# Antibody interface replacements against an XRE family transcriptional regulator

Target, an XRE family transcriptional regulator: MNMGERLRELRLRRNISQEEVARHIGITRSAYSHYEINNRQPVYETLIKLAAFFDVSLDYMIGGTSSKHKSETSDTQDTREIMSLLQHMDQEQRRKSIRLMSDLIRQEPQERSGGG

Starting antibody Fv: VH: EVQLQQSGAELVRPGALVKLSCKASGFILFLSSIHWVKQRPEQGLELIGWINPLLDMIIYDPKFQDKASITADTSSNTAYLQLSSLTSEDTAVYYCARRKYRAFDYWGQGTTLTVSS VL: DIKMTQSPSSMSASLGESVTITCKASRDLFGFLSWYQQKPWKSPKTLIYYADVLEDGVPSRFSGSGSGQDYSLTISSLESDDTATYYCLQSLTHLATFGSGTKLELK

The two are predicted to dock like this:
């Protein structure tokens, strides 16, 4: 299951509209609808907001794997490391760092570096 | 280490207003979902509402819509629960809890509020 | 809104026994259910999330199961320290709902 399908599933299971999700995330309904059908990938800041809104891990949302905590290996460690880094930044630093990570993810066709 | 430190016990009169605090340490409040939970004596757990500053979202159970006001001060890393027009029905222990990945992973120690004439 | 029916409301059991507590939801939760333990005068403690995933530091004698509308918490090989009230929580919706609680006492 890809990210767009996961977003649609999470939304429909809660019986809420695309407009409601978009409003809380601070994006247009049109932008959100494109994420659900995989026509467009969200920047990392938007990914973090979507994960927070649906209250799921970034790994679950991006990779389509179970949110079941299987291993305290690289994926879980990467997630904790990213959150730790963000905790030590002010708001502008966080925005810059999130955009940089988003750009790196788009440049890495093998794996999503933010999948952790 | 992750902790949620709540303010001390309160004894107040009916009709008063009280503001309870929940200070986070070991994580950034701005990036987190903080929930408030009420437990009356000898009774179960009841969600009041929650706040997520990153999303600029505050959600209340309709039962508490006119009773409770939830805020956060990200500069002090503290969430607040304000309760107004207090009655004996508001006598309870109030918990704050962090919600992460669809579960509450950390709980405050609770604040006892007693409303007595 | 999602109604949660937790049963039994109370129970007594002996050391070393196995007990099962159930939660039934008014609709499919898709596994978005968690279990909490609360000892007298203490804040709740997370045991299980996503229906069957054990929280770090929780003994393996605790286990969760279920899907759809029906979920269970099983405590095997009961110890005296397990005397507590247990709650389920549905977290499918933004406004989560607790079960009414199950008070467990050891004989």
């Amino acid at each position: 299951m890809n990210m767009g399908e996961r977003l649609r599933e999470l939304r429909l299971r809660r019986n809420i509209s695309q407009e409601e999700v978009a409003r809380h995330i601070g994006i247009t309904r049109s932008a959100y609808s494109h994420y659900e059908i995989n026509n467009r990938q969200p920047v990392y800041e938007t990914l973090i907001k979507l994960a927070a809104f649906f209250d799921v891990s970034l790994d679950y949302m991006i990779g389509g794997t179970s949110s079941k905590h299987k291993s305290e290996t690289s994926d879980t460690q990467d997630t904790r490391e990213i959150m730790s880094l963000l905790q030590h930044m002010d708001q502008e630093q966080r925005r810059k760092s999130i955009r940089l990570m988003s750009d790196l993810i788009r440049q890495e066709p093998q794996e999503r570096s933010g999948g952790g | 280490e992750v902790q949620l430190q709540q303010s001390g016990a309160e004894l107040v009169r009916p009709g008063a207003l009280v503001k309870l605090s929940c200070k986070a340490s070991g994580f950034i409040l701005f990036l987190s979902s903080i929930h408030w939970v009420k437990q009356r004596p000898e009774q179960g757990l009841e969600l009041i509402g929650w706040i997520n500053p990153l999303l600029d979202m505050i959600i209340y159970d309709p039962k508490f819509q006119d009773k409770a006001s939830i805020t956060a001060d990200t500069s002090s890393n503290t969430a607040y629960l304000q309760l107004s027009s207090l009655t004996s029905e508001d006598t309870a222990v109030y918990y704050c809890a962090r919600r992460k990945y669809r579960a509450f992973d950390y709980w405050g120690q609770g604040t006892t509020l007693t409303v007595s004439s | 809104d999602i109604k949660m029916t937790q049963s039994p409301s109370s129970m007594s059991a002996s050391l070393g026994e196995s007990v099962t507590i159930t939660c039934k939801a008014s609709r499919d939760l898709f596994g978005f259910l968690s279990w909490y333990q609360q000892k007298p005068w203490k804040s709740p403690k997370t045991l299980i999330y996503y229906a069957d995933v054990l929280e770090d530091g929780v003994p393996s004698r605790f286990s969760g199961s279920g899907s759809g509308q029906d979920y269970s918490l099983t405590i095997s090989s009961l110890e005296s320290d397990d005397t507590a009230t247990y709650y389920c929580l549905q977290s499918l919706t933004h406004l989560a709902t607790f079960g009414s609680g199950t008070k467990l006492e050891l004989k």

The site centered on target Arg13 and Arg14 and the stretch from Lys49 to Ser57, with His24 and Lys68 to Ser71 nearby. In the starting model, the heavy CDR-H2 loop lay against target Ala52 and Phe53, CDR-H3 met target Asp55, and the light chain reached target Arg13. Residues were numbered sequentially along each chain, without an antibody numbering scheme.

All structures and effects on binding were computed rather than measured. Each design was made from, and compared with, the best so far, called the working design.

## Design 1

Heavy I28F/heavy R102I/light F30L made predicted binding much weaker. No reliable pose emerged, so the new contacts were unknown. Heavy Arg102 in CDR-H3 had hydrogen-bonded to the backbone of target Phe54, which an isoleucine side chain cannot do. Heavy Ile28 had rested on target Gln87 and light Phe30 on target Arg13, so any of the replacements could have contributed.

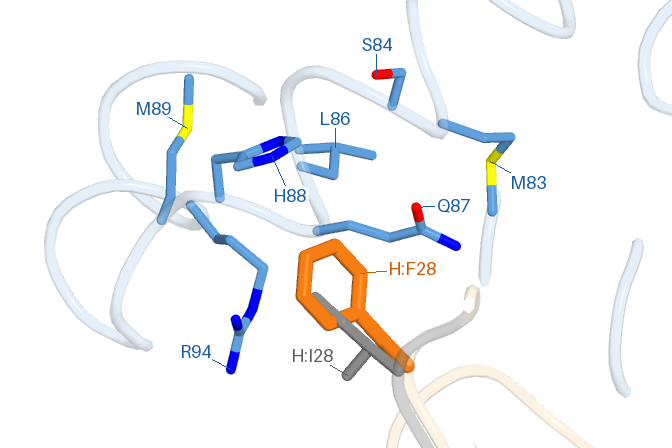
Heavy I28F near target Gln87, overlaid on the earlier pose, with the old side chain gray, the new one orange and target residues blue. The close-ups each come from a single predicted structure, whose polar contacts are dashed; some don't hold up in repeat predictions, and the text doesn't count them.

## Design 2

Predicted affinity fell sharply with heavy M57H/light F30E/light V53N, and the antibody could not be placed with confidence. Heavy Met57 had packed against target His24 and Phe53, light Phe30 against target Arg13, and light Val53 against target Lys68 and His69. Making all three more polar may have sacrificed this packing.

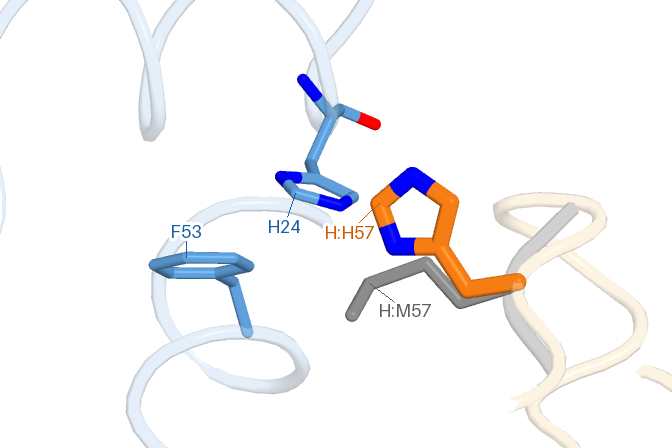
Heavy M57H beside target His24 and Phe53, overlaid on the earlier pose.

## Design 3

Heavy N52H/light H94F/light A96S was predicted to be beneficial and became the working design. In CDR-H2, heavy His52 packed on target Ala52, which the asparagine had only grazed. In CDR-L3, light Phe94 kept the histidine's contact with target Phe53 and added target Arg14. Light residue 96 made no lasting contact in either form. The gain plausibly came from fuller packing by the two rings, although neither was tested alone.

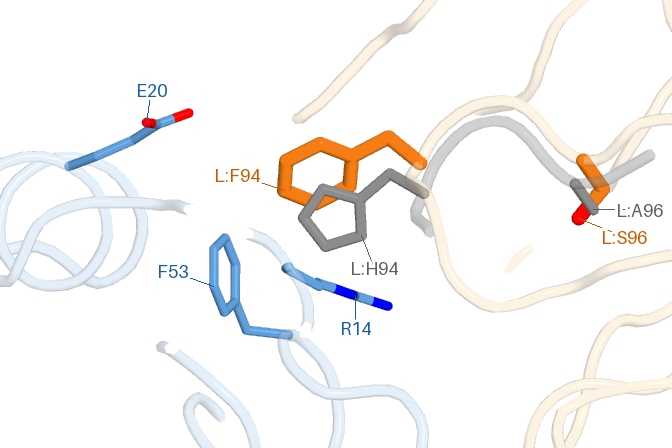
Light H94F/light A96S with target Arg14, Glu20 and Phe53.

## Design 4

With heavy G26A/heavy R99I/light R27K, predicted binding was far weaker. Heavy Arg99 had formed a salt bridge with target Asp55, whereas the uncharged isoleucine hardly reached it. Light Lys27 lost the arginine's hydrogen bond to the backbone of target Arg13, and heavy Ala26 only brushed target Asp75. The pose shifted, and new contacts, including a salt bridge from heavy Lys100 to target Asp78, apparently did not offset the losses.

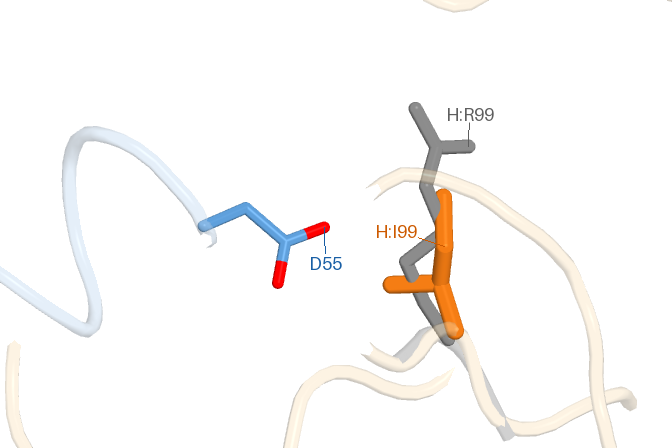
Heavy R99I beside target Asp55, with the earlier binder overlaid on the new pose.

## Design 5

Predicted affinity rose with heavy R102Y/heavy A103V/light F30Y, and these replacements were carried forward. Heavy Arg102 had placed a positive charge close to target Arg14. Tyrosine hydrogen-bonded to that arginine instead, while still bonding to the Phe54 backbone and to Asp55 of the target. Relief of repulsion was a likely contributor, although the shifted pose brought heavy Arg99 near target Arg14. Heavy Val103 grazed target Lys70, and light Tyr30 preserved the packing on target Arg13.

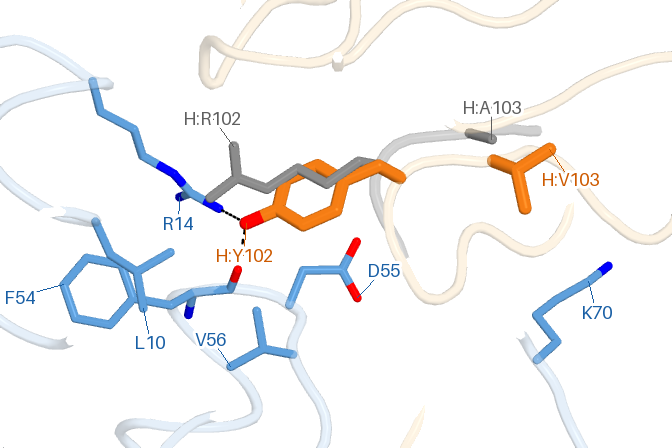
Heavy R102Y/heavy A103V with target Arg14, Phe54, Asp55 and Lys70.

## Design 6

Heavy L31F/heavy S32H/light L29I was predicted to be neutral and was not retained. In CDR-H1, heavy Phe31 gave up the leucine's contact with target Ile82, and heavy His32 came just within reach of target Asp78. Light residue 29 stayed off the target, while a shift in pose brought light Leu92 onto target Arg14. These changes appeared either minor or mutually offsetting.

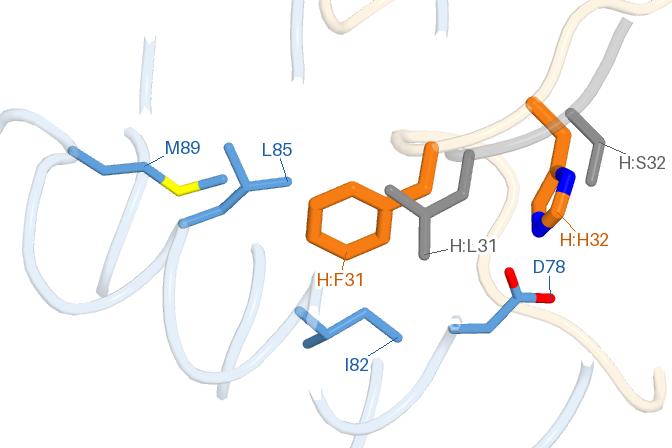
Heavy L31F/heavy S32H near target Asp78 and Ile82.

## Design 7

Heavy L31F/heavy L54A/heavy L55I produced a large fall in predicted affinity. Heavy Phe31 again lost target Ile82, as it had in the neutral design 6. Heavy Ala54 kept only a faint contact with target Lys49, where leucine had also brushed Ile48 and Ala52. Heavy Ile55 met the same target residues as leucine: Lys49, Ala52 and Phe53. A poorer CDR-H2 fit was possible, but the contacts did not explain so large an effect.

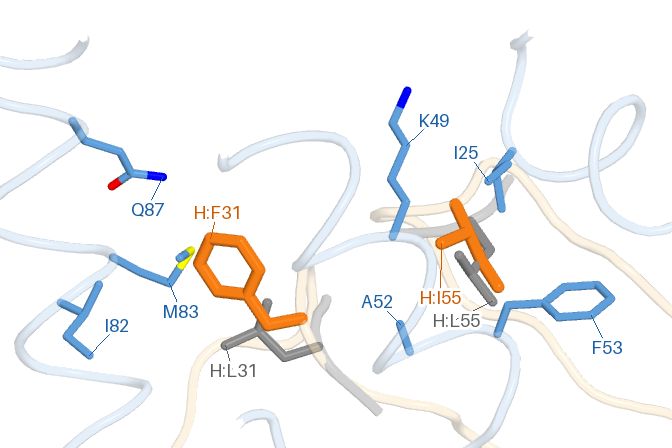
Heavy L55I/heavy L31F with target Lys49, Ala52, Phe53 and Ile82.

## Design 8

Heavy I28E/heavy L55M/light Y49G was predicted to be strongly deleterious, and no dependable pose was found. Heavy Ile28 had made a nonpolar contact with target Leu104, for which glutamate is poorly suited. Light Tyr49, a framework residue, had packed on target Lys70 and bonded to its backbone, and glycine has no side chain to do either. The effect of methionine at heavy 55 could not be separated from these changes.

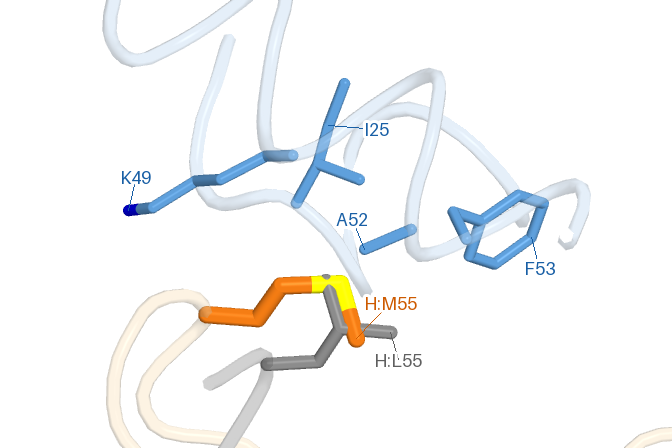
Heavy L55M with target Lys49, Ala52 and Phe53.

## Design 9

Predicted binding was weaker with light R27M/light F32L/light F94I. Light Met27, like the lysine in design 4, lost the hydrogen bond to the backbone of target Arg13, suggesting a role for the arginine's guanidinium group. Light Ile94 left target Phe53 and only skimmed His24. As the pose moved, light residue 32 traded a marginal contact with target Arg13 for one with Lys68.

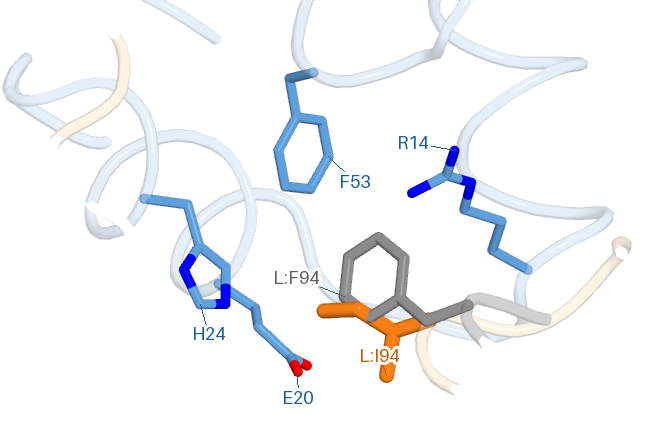
Light F94I near target His24 and Phe53.

## Design 10

Heavy L55V/heavy M57R/heavy D105H made predicted binding much weaker. The shorter heavy Val55 still met target Lys49 and Ala52, and the charged heavy Arg57 still met target His24, but both lost target Phe53. Heavy His105 packed on target Ser71, whereas aspartate had grazed Lys70. The shifted pose added contacts elsewhere, so the loss of nonpolar cover over Phe53 seemed the likeliest cause.

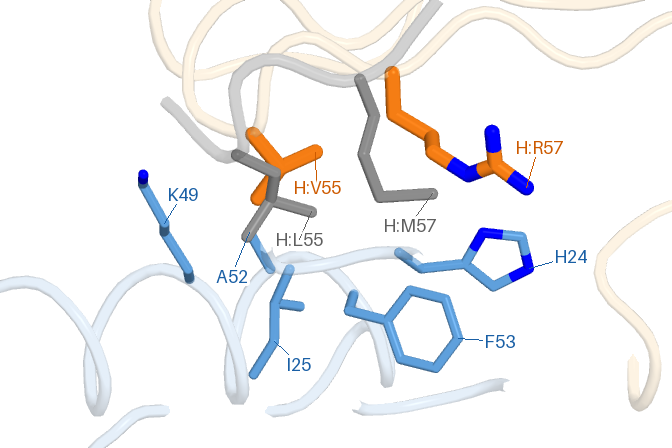
Heavy L55V/heavy M57R with target His24, Lys49, Ala52 and Phe53.

## Design 11

Predicted affinity dropped steeply with heavy Y101G/light Y30F/light S96N, and the pose became too uncertain to interpret. Heavy Tyr101 had spread across target Asp55, Val56, Ser57 and Lys70, with its backbone bonded to Asp55. Glycine removed the ring and may also have loosened CDR-H3. The light replacements looked milder, since phenylalanine at 30 had packed on target Arg13 before and Ser96 had no stable contact.

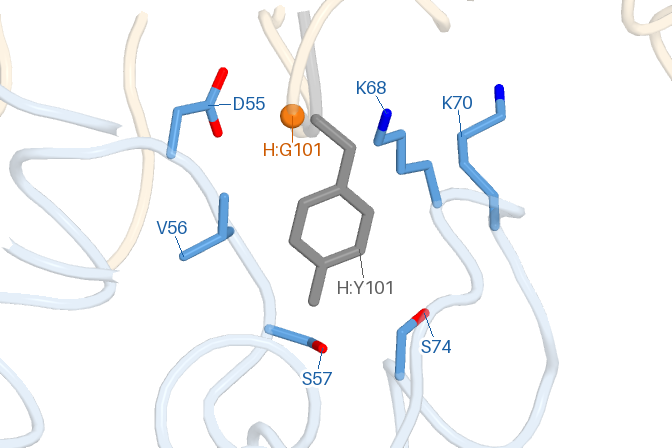
Heavy Y101G with target Asp55, Val56, Ser57 and Lys70, overlaid on the earlier pose.

## Design 12

Heavy Y102F/heavy D105W/light Y30Q was predicted to be highly deleterious. Lacking the hydroxyl, heavy Phe102 packed on target Arg14 and Asp55 but no longer hydrogen-bonded to Arg14 or the Phe54 backbone. Heavy Trp105 remained marginal at target Lys70. Light Gln30 kept its packing on target Arg13 and added a bond to its backbone, while light Leu92 lost that residue as the pose shifted. The missing hydroxyl offered a plausible, though not isolated, explanation.

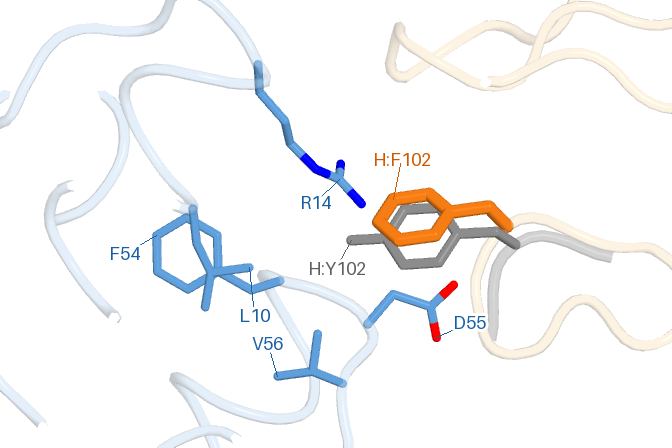
Heavy Y102F with target Arg14, Phe54 and Asp55.

## Design 13

For heavy L54H/light F32I/light F94R, predicted binding was far weaker and no trustworthy pose resulted. Heavy Leu54 and light Phe32 had touched the target only lightly, whereas light Phe94 had packed on target Phe53. Arginine at light 94 would put a positive charge on that nonpolar patch, near target Arg14, which may have been unfavorable.

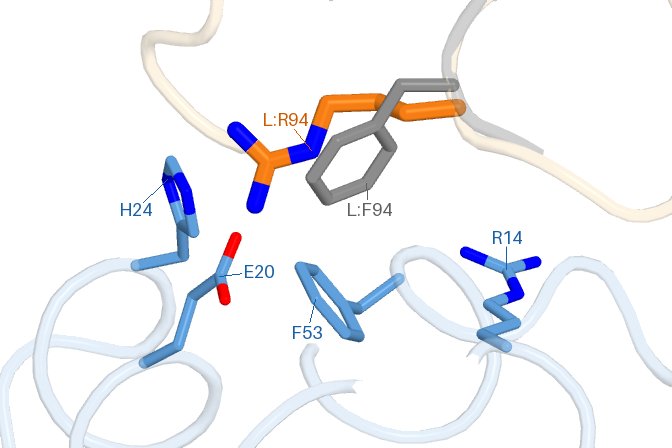
Light F94R near target Arg14 and Phe53, overlaid on the earlier pose.

## Design 14

A large fall in predicted affinity followed heavy Y102M/heavy D105E/light L92E. Heavy Met102 kept only its backbone bond to target Asp55, losing the tyrosine's packing and its bonds to target Arg14 and Phe54. Heavy Glu105 gained a salt bridge with target Lys70, and light Glu92 packed on target Arg13 as leucine had. Together with design 12, this suggested that heavy 102 needed a hydrogen-bonding side chain.

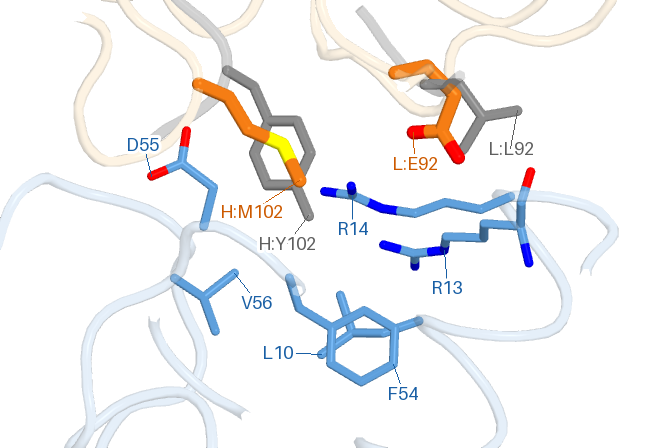
Heavy Y102M/light L92E with target Arg13, Arg14, Phe54 and Asp55.

## Design 15

Predicted binding was stronger with heavy F104L/light F32A/light T93G, which became the working design. Light Ala32 lost the phenylalanine's glancing contact with target Arg13, and heavy 104 and light 93 had no persistent target contact before or after. Direct contacts therefore did not explain the gain, although the smaller side chains may have let the loops settle differently.

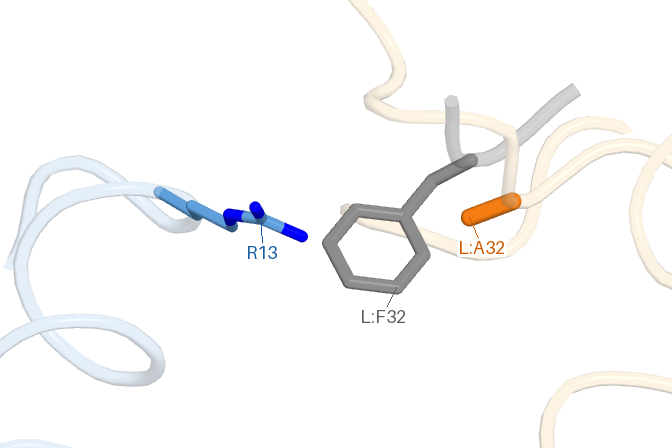
Light F32A near target Arg13.

## Design 16

Heavy L31F/light Y30F/light F94L left predicted affinity about the same and was not adopted. Light Phe30 packed on target Arg13 as tyrosine had, suggesting that the hydroxyl was dispensable there. Light Leu94 lost the packing on target His24 and Phe53, only grazing the former, while heavy Phe31 gained target Met101 in a shifted pose. Either these changes balanced, or a ring at light 94 was not essential.

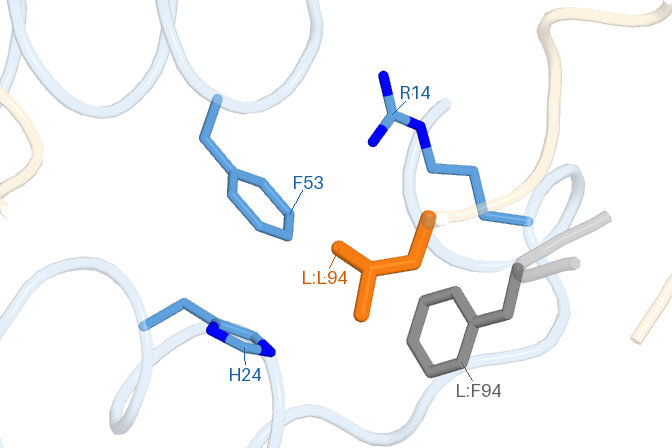
Light F94L with target Arg14, His24 and Phe53.

## Design 17

Heavy L31F/heavy L104F/light E55D was predicted to be neutral, so the working design stood. The pose moved, and heavy Phe31 packed on target Ile82 and Met101, where leucine had made no stable contact. The shorter light Asp55 lost the glutamate's salt bridge to target Lys70, possibly cancelling that gain. The restored heavy Phe104 stayed clear of the target.

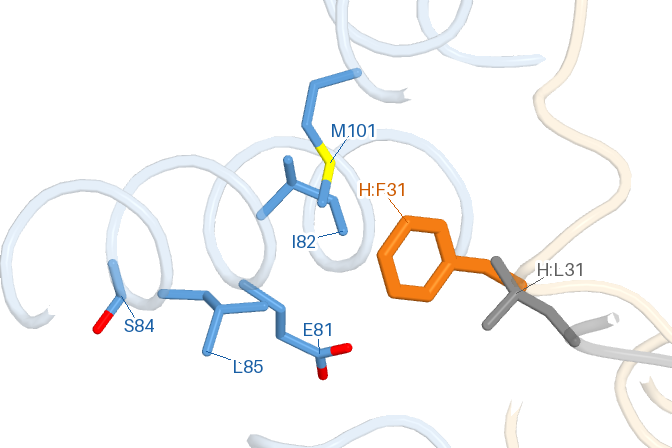
Heavy L31F near target Ile82 and Met101.

## Final design and target preferences

Design 15 was the best overall: VH: EVQLQQSGAELVRPGALVKLSCKASGFILFLSSIHWVKQRPEQGLELIGWIHPLLDMIIYDPKFQDKASITADTSSNTAYLQLSSLTSEDTAVYYCARRKYYVLDYWGQGTTLTVSS VL: DIKMTQSPSSMSASLGESVTITCKASRDLYGALSWYQQKPWKSPKTLIYYADVLEDGVPSRFSGSGSGQDYSLTISSLESDDTATYYCLQSLGFLSTFGSGTKLELK

It combined heavy N52H/R102Y/A103V/F104L with light F30Y/F32A/T93G/H94F/A96S. Its predicted binding was much stronger than that of the starting antibody, and its interface was modelled with moderate confidence.

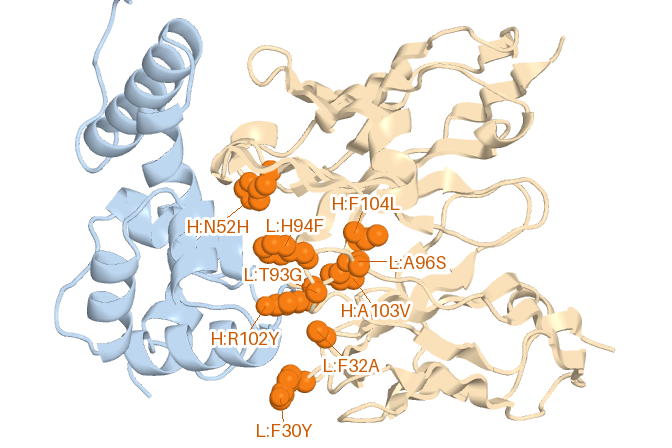
The final complex, with the target pale blue, the binder pale orange and side chains that differ from the start as orange spheres.

Because replacements always came in groups, the preferences at single positions remained inferences. The predictions favored a CDR-H3 gathered around target Asp55, with a positive charge at heavy 99, a broad ring at heavy 101, and tyrosine at heavy 102 to hydrogen-bond to the target Phe54 backbone without repelling Arg14. Around target Ala52 and Phe53, they favored close, largely nonpolar packing from heavy His52, Leu55 and Met57 and light Phe94, although leucine at light 94 was tolerated in one combination.

At target Arg13, the models favored light Arg27 bonded to the backbone, with an aromatic residue at light 30 and light Leu92 against the side chain. Salt bridges from heavy Asp105 and light Glu55 to target Lys70, and from heavy Lys100 to target Glu81, completed the final model but had less evidence behind them. The predictions argued against uncovering target Phe53 or placing positive charge beside it, removing either arginine at heavy 99 or light 27, stripping the ring from heavy 101, and using a purely nonpolar side chain at heavy 102.